The target is a polymerase beta nucleotidyltransferase from Sporomusaceae: MSKDYDLINKLKDFFATRPELLFVWLFGSVATGKTNRFSDVDIAIYISNQNLINDFDWYLELKLKLMDITKREVDLIVLNTASPLLKHVANMQKVVLLSHASLFEAEYSLAVIKEYNDVRYWTRKTRMRYLEV

The starting binder is a nanobody: QWQLVESGGGLVQAGGSLRLSCTASGFTLSILYEGWYRQTAGNEREWVALIRNSGKIYYADSVKGRFTISRDNAKNTVYLQMNSLKPEDTAVYYCTADSPRPYGGTVNYWGQGTPVTVSS

Co-folded model of the target and the binder:
Amino acid sequence: MSKDYDLINKLKDFFATRPELLFVWLFGSVATGKTNRFSDVDIAIYISNQNLINDFDWYLELKLKLMDITKREVDLIVLNTASPLLKHVANMQKVVLLSHASLFEAEYSLAVIKEYNDVRYWTRKTRMRYLEV
Amino acid sequence: QWQLVESGGGLVQAGGSLRLSCTASGFTLSILYEGWYRQTAGNEREWVALIRNSGKIYYADSVKGRFTISRDNAKNTVYLQMNSLKPEDTAVYYCTADSPRPYGGTVNYWGQGTPVTVSS
């Protein structure tokens, strides 16, 4: 039953100040309510400014600000470059903290599901062939 | 085995100074940043100071101007010089190293912690 309502509101207020982010999801144990006060905060961001996607200094500075806000460890995932599995987990568990483009976000969410299903199908098929040797 | 070993913790009076050391063993130079977190009683761990392999340094607001992080690459050691210590700096201090990949995921290493007590 534990809700971090104050935490979620702090994060929403912070992300409202970040126009370079197209949408942001909370996921993991805090988002699902299966947490205690020591659990990591899992945050997934979709960056709209292409120049920032590989900017590690910007990424680290954002992560440090989030850790200051939450007083917890933050696992900060960049959706633009994340693995299909990681995108899928974040998508299935998400609580939306920010969305500047709800139609694009909805289309992205569907694309993540499709991509994951494609990878799962090929991984299972390849494993089956390997084991049949 | 990869290990981070902290040293230099102890008891100090308010206004005093302490220098923490963190020596890495089993690490390669692929670590992208290193630094210090601390955990006060009843609270989550909080970051204190981080140094990138480039030399770029980050400090938490609560320690700016009082703490200095530095790295000796020849000794594979990161230092935290803590000056003007306050009772609120009392915590277990943890050394960390992180190798975030540009494309998702990070590898994070932690020491066992070194206690620091600042008496009033």
């Amino acid at each position: 039953m534990s809700k971090d309502y104050d935490l979620i509101n702090k994060l929403k207020d912070f992300f409202a100040t970040r126009p370079e982010l197209l949408f942001v999801w909370l996921f993991g144990s805090v988002a699902t309510g299966k947490t205690n006060r020591f659990s990591d905060v899992d945050i997934a961001i979709y960056i709209s400014n292409q120049n920032l996607i590989n900017d590690f200094d910007w990424y680290l500075e954002l992560k440090l600000k989030l850790m200051d806000i939450t007083k917890r460890e933050v696992d900060l995932i960049v959706l633009n470059t994340a693995s299909p599995l990681l995108k899928h987990v974040a998508n299935m568990q998400k609580v939306v903290l920010l969305s500047h483009a709800s139609l694009f976000e909805a289309e992205y969410s569907l694309a993540v599901i499709k991509e994951y299903n494609d990878v799962r199908y090929w991984t299972r098929k390849t494993r089956m062939r390997y084991l049949e040797v | 085995q990869w290990q981070l070993v902290e040293s230099g913790g102890g008891l100090v009076q308010a206004g005093g100074s302490l220098r923490l050391s963190c020596t890495a063993s089993g690490f390669t130079l692929s670590i992208l940043y290193e630094g210090w977190y601390r955990q006060t009683a009843g609270n989550e761990r909080e970051w204190v100071a981080l140094i990138r392999n480039s030399g770029k340094i980050y400090y938490a607001d609560s320690v700016k101007g009082r703490f200095t992080i530095s790295r000796d690459n020849a000794k594979n050691t990161v230092y935290l010089q803590m000056n003007s210590l306050k009772p609120e700096d009392t915590a277990v201090y943890y050394c960390t190293a992180d190798s975030p990949r540009p494309y998702g995921g990070t590898v994070n290493y932690w020491g066992q912690g070194t206690p620091v007590t600042v008496s009033s």

The site centers on a helical stretch of the target, where hydrophobic Phe56, Leu60, Leu64 and Met67 lie among acidic Asp57, Glu61 and Asp68. The nanobody meets it with both its CDR loops and its framework. Residues are numbered sequentially along each chain, not by an antibody scheme. Every structure and outcome here is computed, not measured in a lab.

What does Tyr58Asp do in the binder's CDR2?

Prediction: The variant ranks worse than the start. Tyr58 hydrogen-bonds to target Asp57 and rests against Leu60, Glu61 and Leu64. Aspartate brings a negative charge toward that acidic patch and has no ring, though no reliable pose emerges to show its contacts.

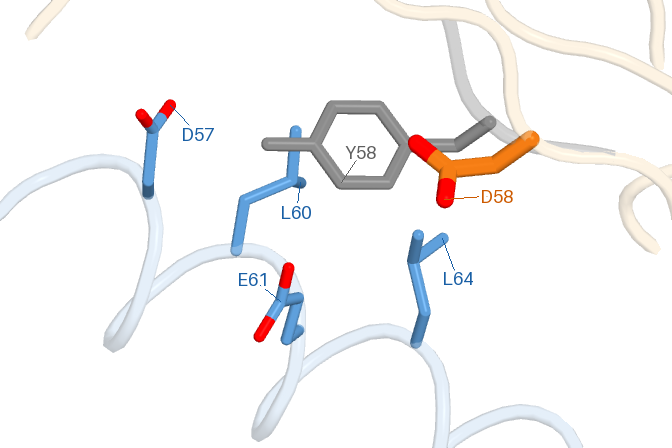
Tyr58Asp, with the old side chain gray, the new one orange, and target Asp57, Leu60, Glu61 and Leu64 blue. In every panel, a dashed line is a polar contact in that particular model; the text goes by what most predictions agree on, which may be fewer bonds.

How does a different ring fare, with Tyr58His?

Prediction: Predicted binding is much weaker, and the binder's placement is uncertain. Histidine is smaller and more polar than tyrosine, so it may fail to cover the target's leucines while reaching Asp57.

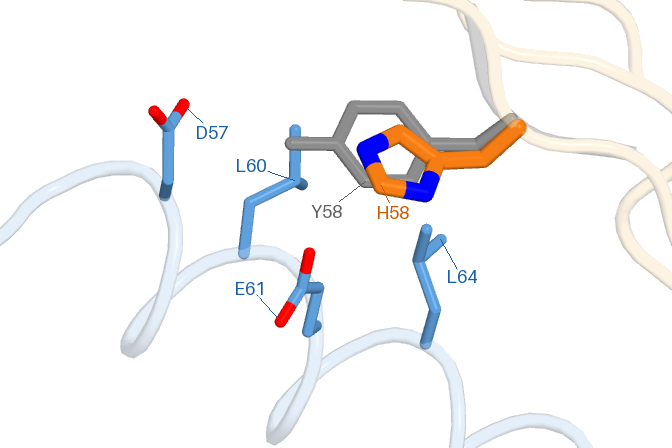
Tyr58His laid onto the earlier design's pose, with target Asp57, Leu60, Glu61 and Leu64.

What about a neutral amide, Tyr58Asn?

Prediction: It scores below the start, again without a dependable pose. Asparagine is uncharged, so repulsion alone cannot explain the losses at this position; missing tyrosine packing is a likelier common cause.

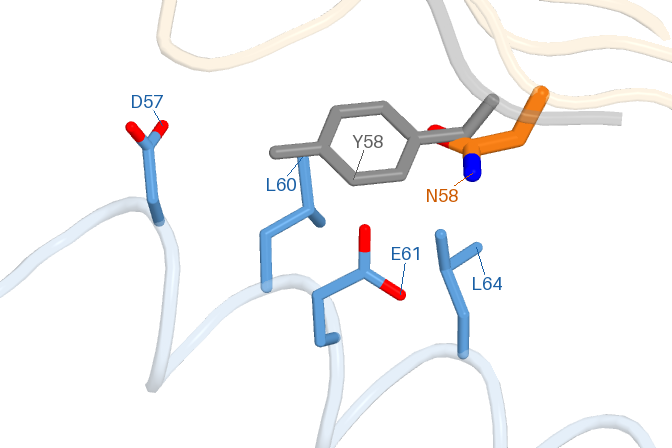
Tyr58Asn beside target Asp57, Leu60, Glu61 and Leu64.

What follows from Arg52His, also in CDR2?

Prediction: A large predicted loss. Arg52 forms a salt bridge with target Asp57 and lies against Phe56 and Leu60. The variant cannot be placed with confidence, but a shorter, mostly neutral histidine probably cannot do both jobs.

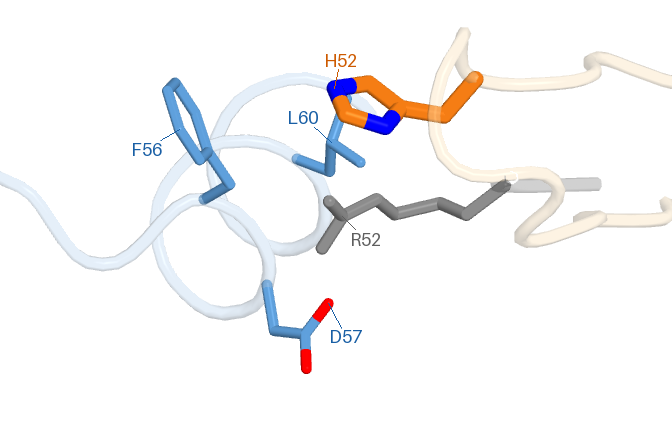
Arg52His with target Phe56, Asp57 and Leu60.

How does Tyr103Asp in CDR3 compare?

Prediction: Predicted binding is improved, making this the best design so far. Tyr103 only grazes target Thr81, whereas Asp103 makes a backbone-to-backbone hydrogen bond with target Ser83. Since that bond involves no side chain, the mutation may help by letting the loop settle differently.

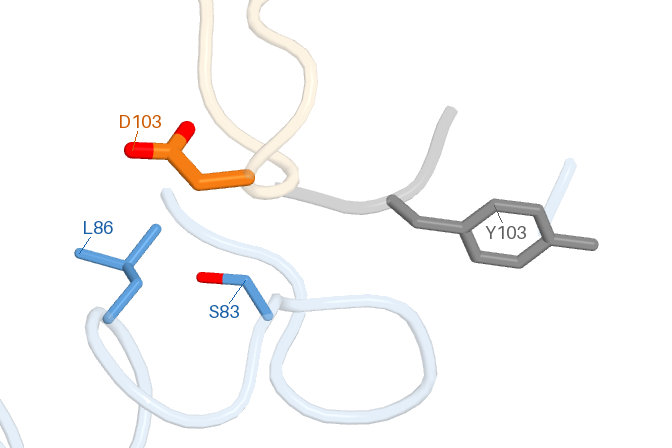
Tyr103Asp, with the old binder laid onto the new pose, near target Ser83 and Leu86.

With Asp103 carried forward, what does Tyr58His do?

Prediction: It ranks far worse than the best design so far and yields no trustworthy pose. The new CDR3 contact does not appear to make up for losing tyrosine's hold on target Asp57, Leu60, Glu61 and Leu64.

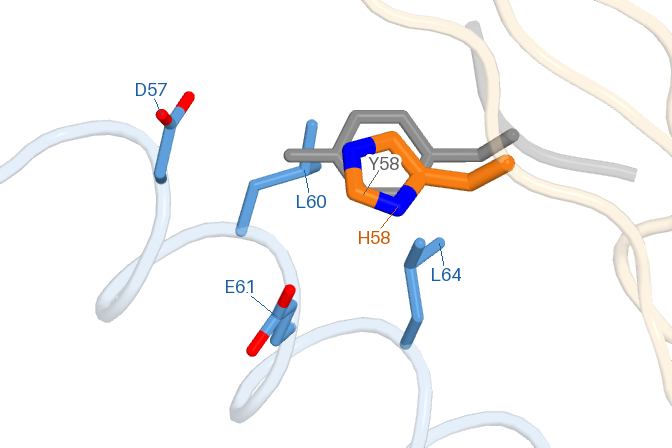
Tyr58His in the Asp103 design, with target Asp57, Leu60, Glu61 and Leu64.

What happens when Gly105Ile adds a side chain to CDR3?

Prediction: Predicted binding is reduced. Gly105 brushes target Leu76 and Ile77, while isoleucine finds no lasting contact, and the salt bridge from binder Asp98 to target Lys63 disappears. A branched residue may disturb a loop shape that glycine allows.

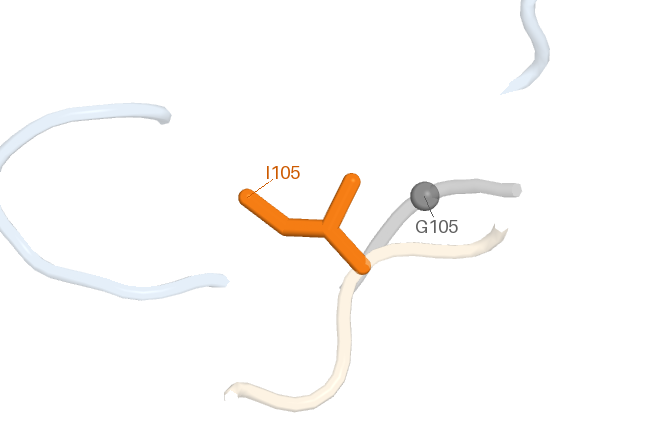
Gly105Ile, with the old binder laid onto the new pose and no target residue near enough to draw.

How does a positive charge fare, with Tyr58Lys?

Prediction: The variant scores far below the best design so far. Lysine could in principle pair with target Asp57 or Glu61, but no convincing pose results. Its flexible chain is probably a poor substitute for a flat ring against Leu60 and Leu64.

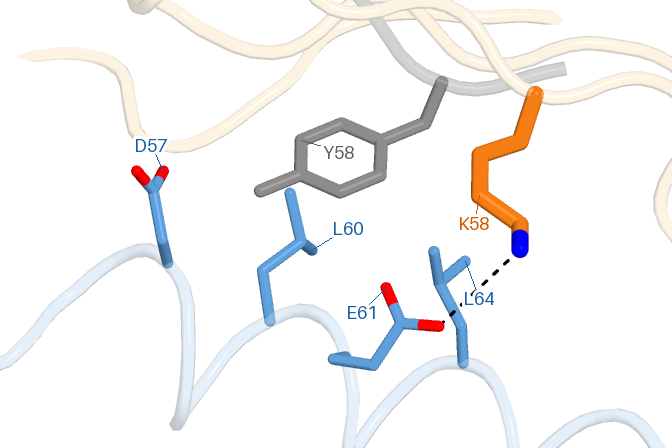
Tyr58Lys with target Asp57, Leu60, Glu61 and Leu64.

What is the effect of Lys56Asn in CDR2?

Prediction: A predicted loss. Binder Lys56 forms a salt bridge with target Glu61, which a short, neutral asparagine cannot reproduce. That is a plausible cause, although the variant's pose is too uncertain to confirm it.

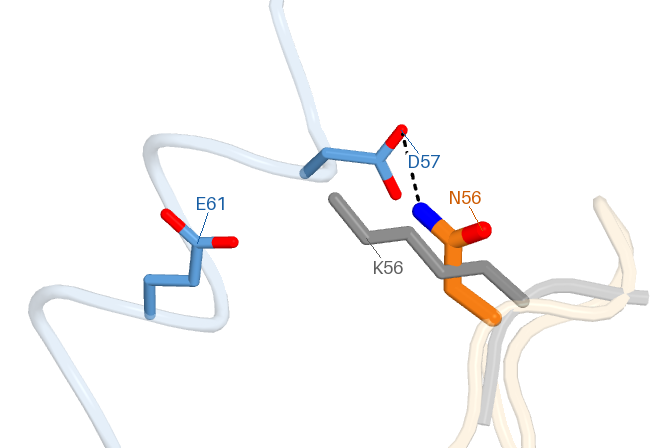
Lys56Asn near target Asp57 and Glu61.

What if Arg101Lys swaps one positive residue for another in CDR3?

Prediction: Predicted binding is essentially unchanged, and Arg101 stays. Arginine forms a salt bridge with target Asp75, while lysine has no consistent partner. This suggests that the bridge adds little.

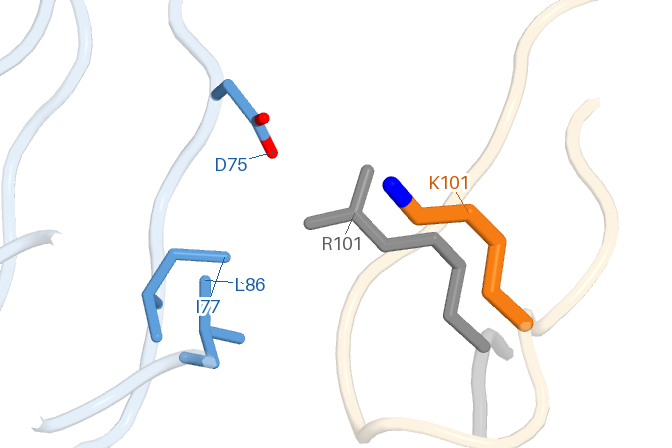
Arg101Lys with target Asp75, Ile77 and Leu86.

What comes of adding a methyl group in CDR2, with Ser54Thr?

Prediction: The variant ranks better, so Thr54 joins Asp103 in the best design so far. Neither serine nor threonine keeps in contact with the target, so the contacts do not explain the gain.

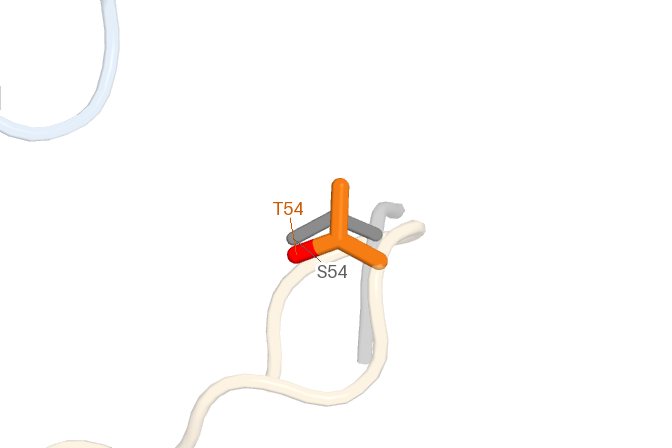
Ser54Thr, with no target residue close enough to be shown.

How does an aromatic residue fare in CDR2, with Arg52Tyr?

Prediction: Predicted binding is sharply reduced, and the pose becomes unreliable. Arg52 here touches target Phe56 and pairs with Asp57. Tyrosine, like histidine, offers a ring in place of a long, positive side chain, suggesting that the salt bridge matters.

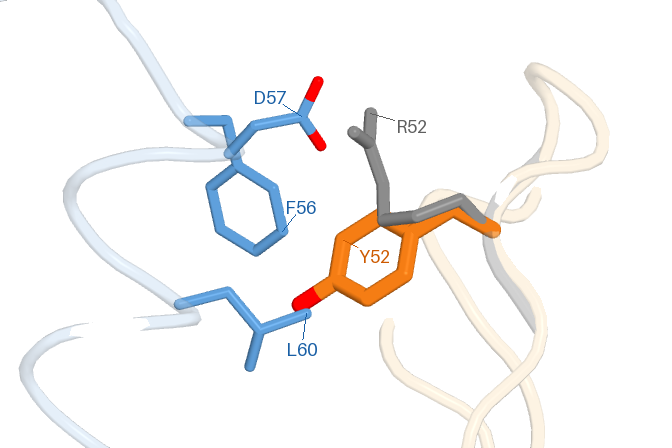
Arg52Tyr laid onto the earlier design's pose, with target Phe56, Asp57 and Leu60.

What does a longer acid do in CDR3, with Asp103Glu?

Prediction: It ranks about level, and Asp103 is kept. Both residues make the same backbone hydrogen bond with target Ser83, which fits a contact that depends little on side-chain length.

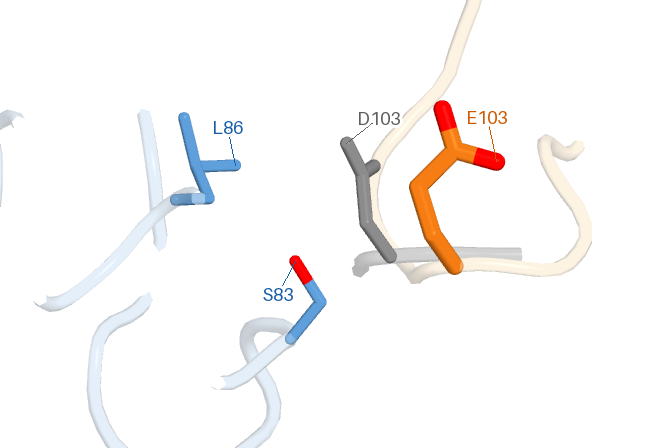
Asp103Glu beside target Ser83 and Leu86.

What happens with Tyr33Lys in CDR1?

Prediction: The predicted loss is large. Tyr33 lies against target Phe56 and Leu60, while lysine keeps only the Leu60 contact. The ring likely covers this hydrophobic patch in a way that a slender, charged chain cannot.

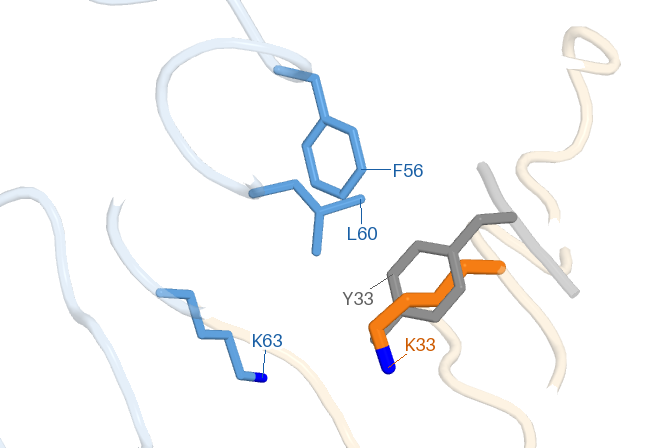
Tyr33Lys with target Phe56, Leu60 and Lys63.

How does the neighboring mutation Leu32Asn compare?

Prediction: Predicted binding is stronger, and Asn32 is carried forward with Thr54 and Asp103. Leucine and asparagine both touch target Phe56, so the contacts leave the reason open. A polar residue may simply suit this spot better.

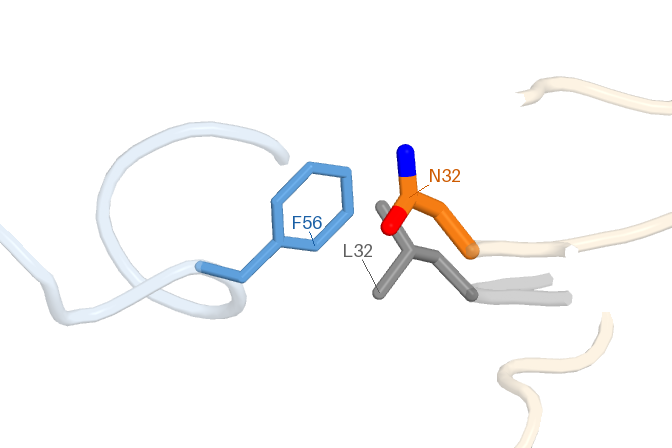
Leu32Asn next to target Phe56.

What about a ring at that position, Asn32Phe?

Prediction: It scores far below the best design so far. Phenylalanine still touches target Phe56, but the binder's framework Glu44 loses its contact with target Arg72. The added bulk may shift how the whole nanobody sits.

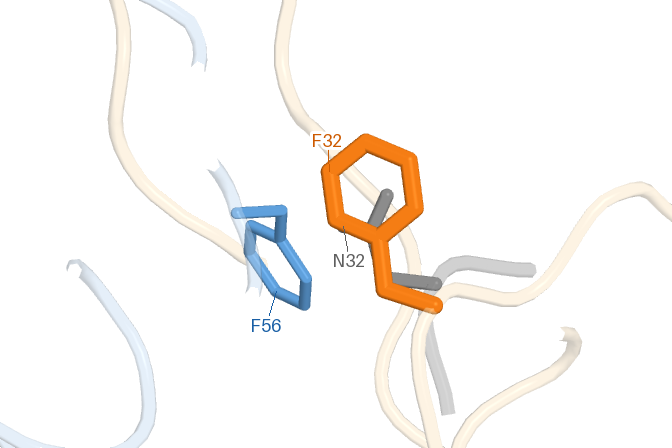
Asn32Phe next to target Phe56.

What does Tyr58Arg do in CDR2?

Prediction: The variant ranks far worse. Tyr58 now hydrogen-bonds to target Asp57 and Glu61 and rests against Leu60, Glu61 and Leu64. Arginine touches only Glu61, forming a salt bridge as binder Lys56 loses its own to that residue. Elsewhere, binder Asp98 gains a bridge to target Lys63 and binder Thr106 meets target Tyr59, but these apparently do not offset the lost contacts.

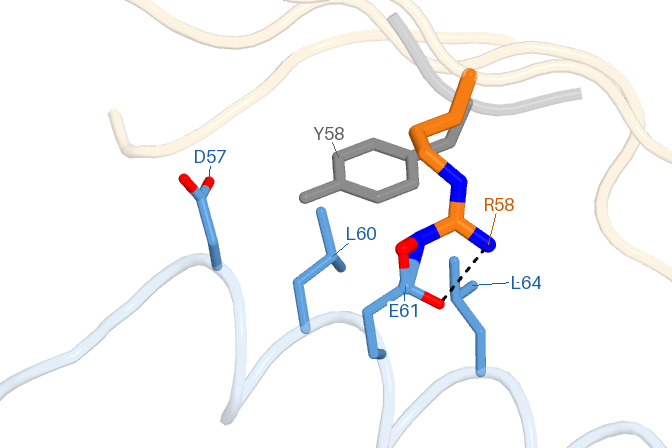
Tyr58Arg with target Asp57, Leu60, Glu61 and Leu64.

The best design overall carries Leu32Asn, Ser54Thr and Tyr103Asp: QWQLVESGGGLVQAGGSLRLSCTASGFTLSINYEGWYRQTAGNEREWVALIRNTGKIYYADSVKGRFTISRDNAKNTVYLQMNSLKPEDTAVYYCTADSPRPDGGTVNYWGQGTPVTVSS

It ranks far better than the start, and its interface is predicted with moderate confidence.

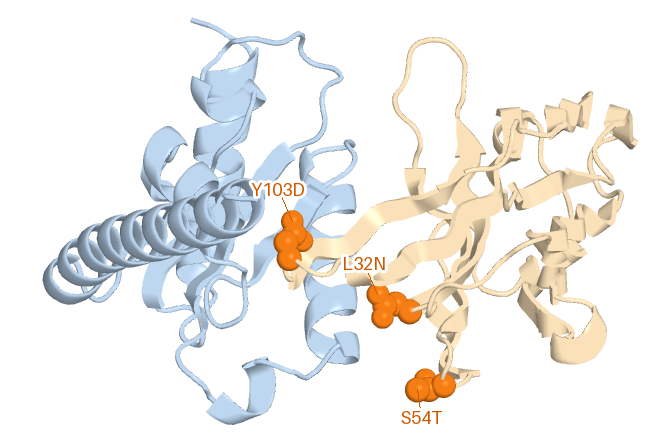
The final complex, with the target pale blue, the binder pale orange, and side chains that differ from the start as orange spheres.

Against this target, the predictions favor a binder that covers the helix's hydrophobic face and pairs with the acids beside it. That means tyrosine at binder position 33, over target Phe56 and Leu60, and tyrosine at 58, combining leucine packing with hydrogen bonds. It also means long, positive side chains, Arg52 and Lys56, facing target Asp57 and Glu61. Binder Tyr37, Trp47 and Leu50 extend the modelled packing across target Leu64 and Met67, and binder Glu44 meets target Phe38 and Arg72, though no variant tests these positions.

Around that core, the predictions prefer asparagine at binder position 32, threonine at 54, glycine at 105 and either acid at 103, while 101 accepts arginine or lysine. They disfavor smaller polar or charged replacements for Tyr58, histidine or tyrosine at 52, lysine at 33, asparagine at 56, and bulky hydrophobic side chains at 32 or 105.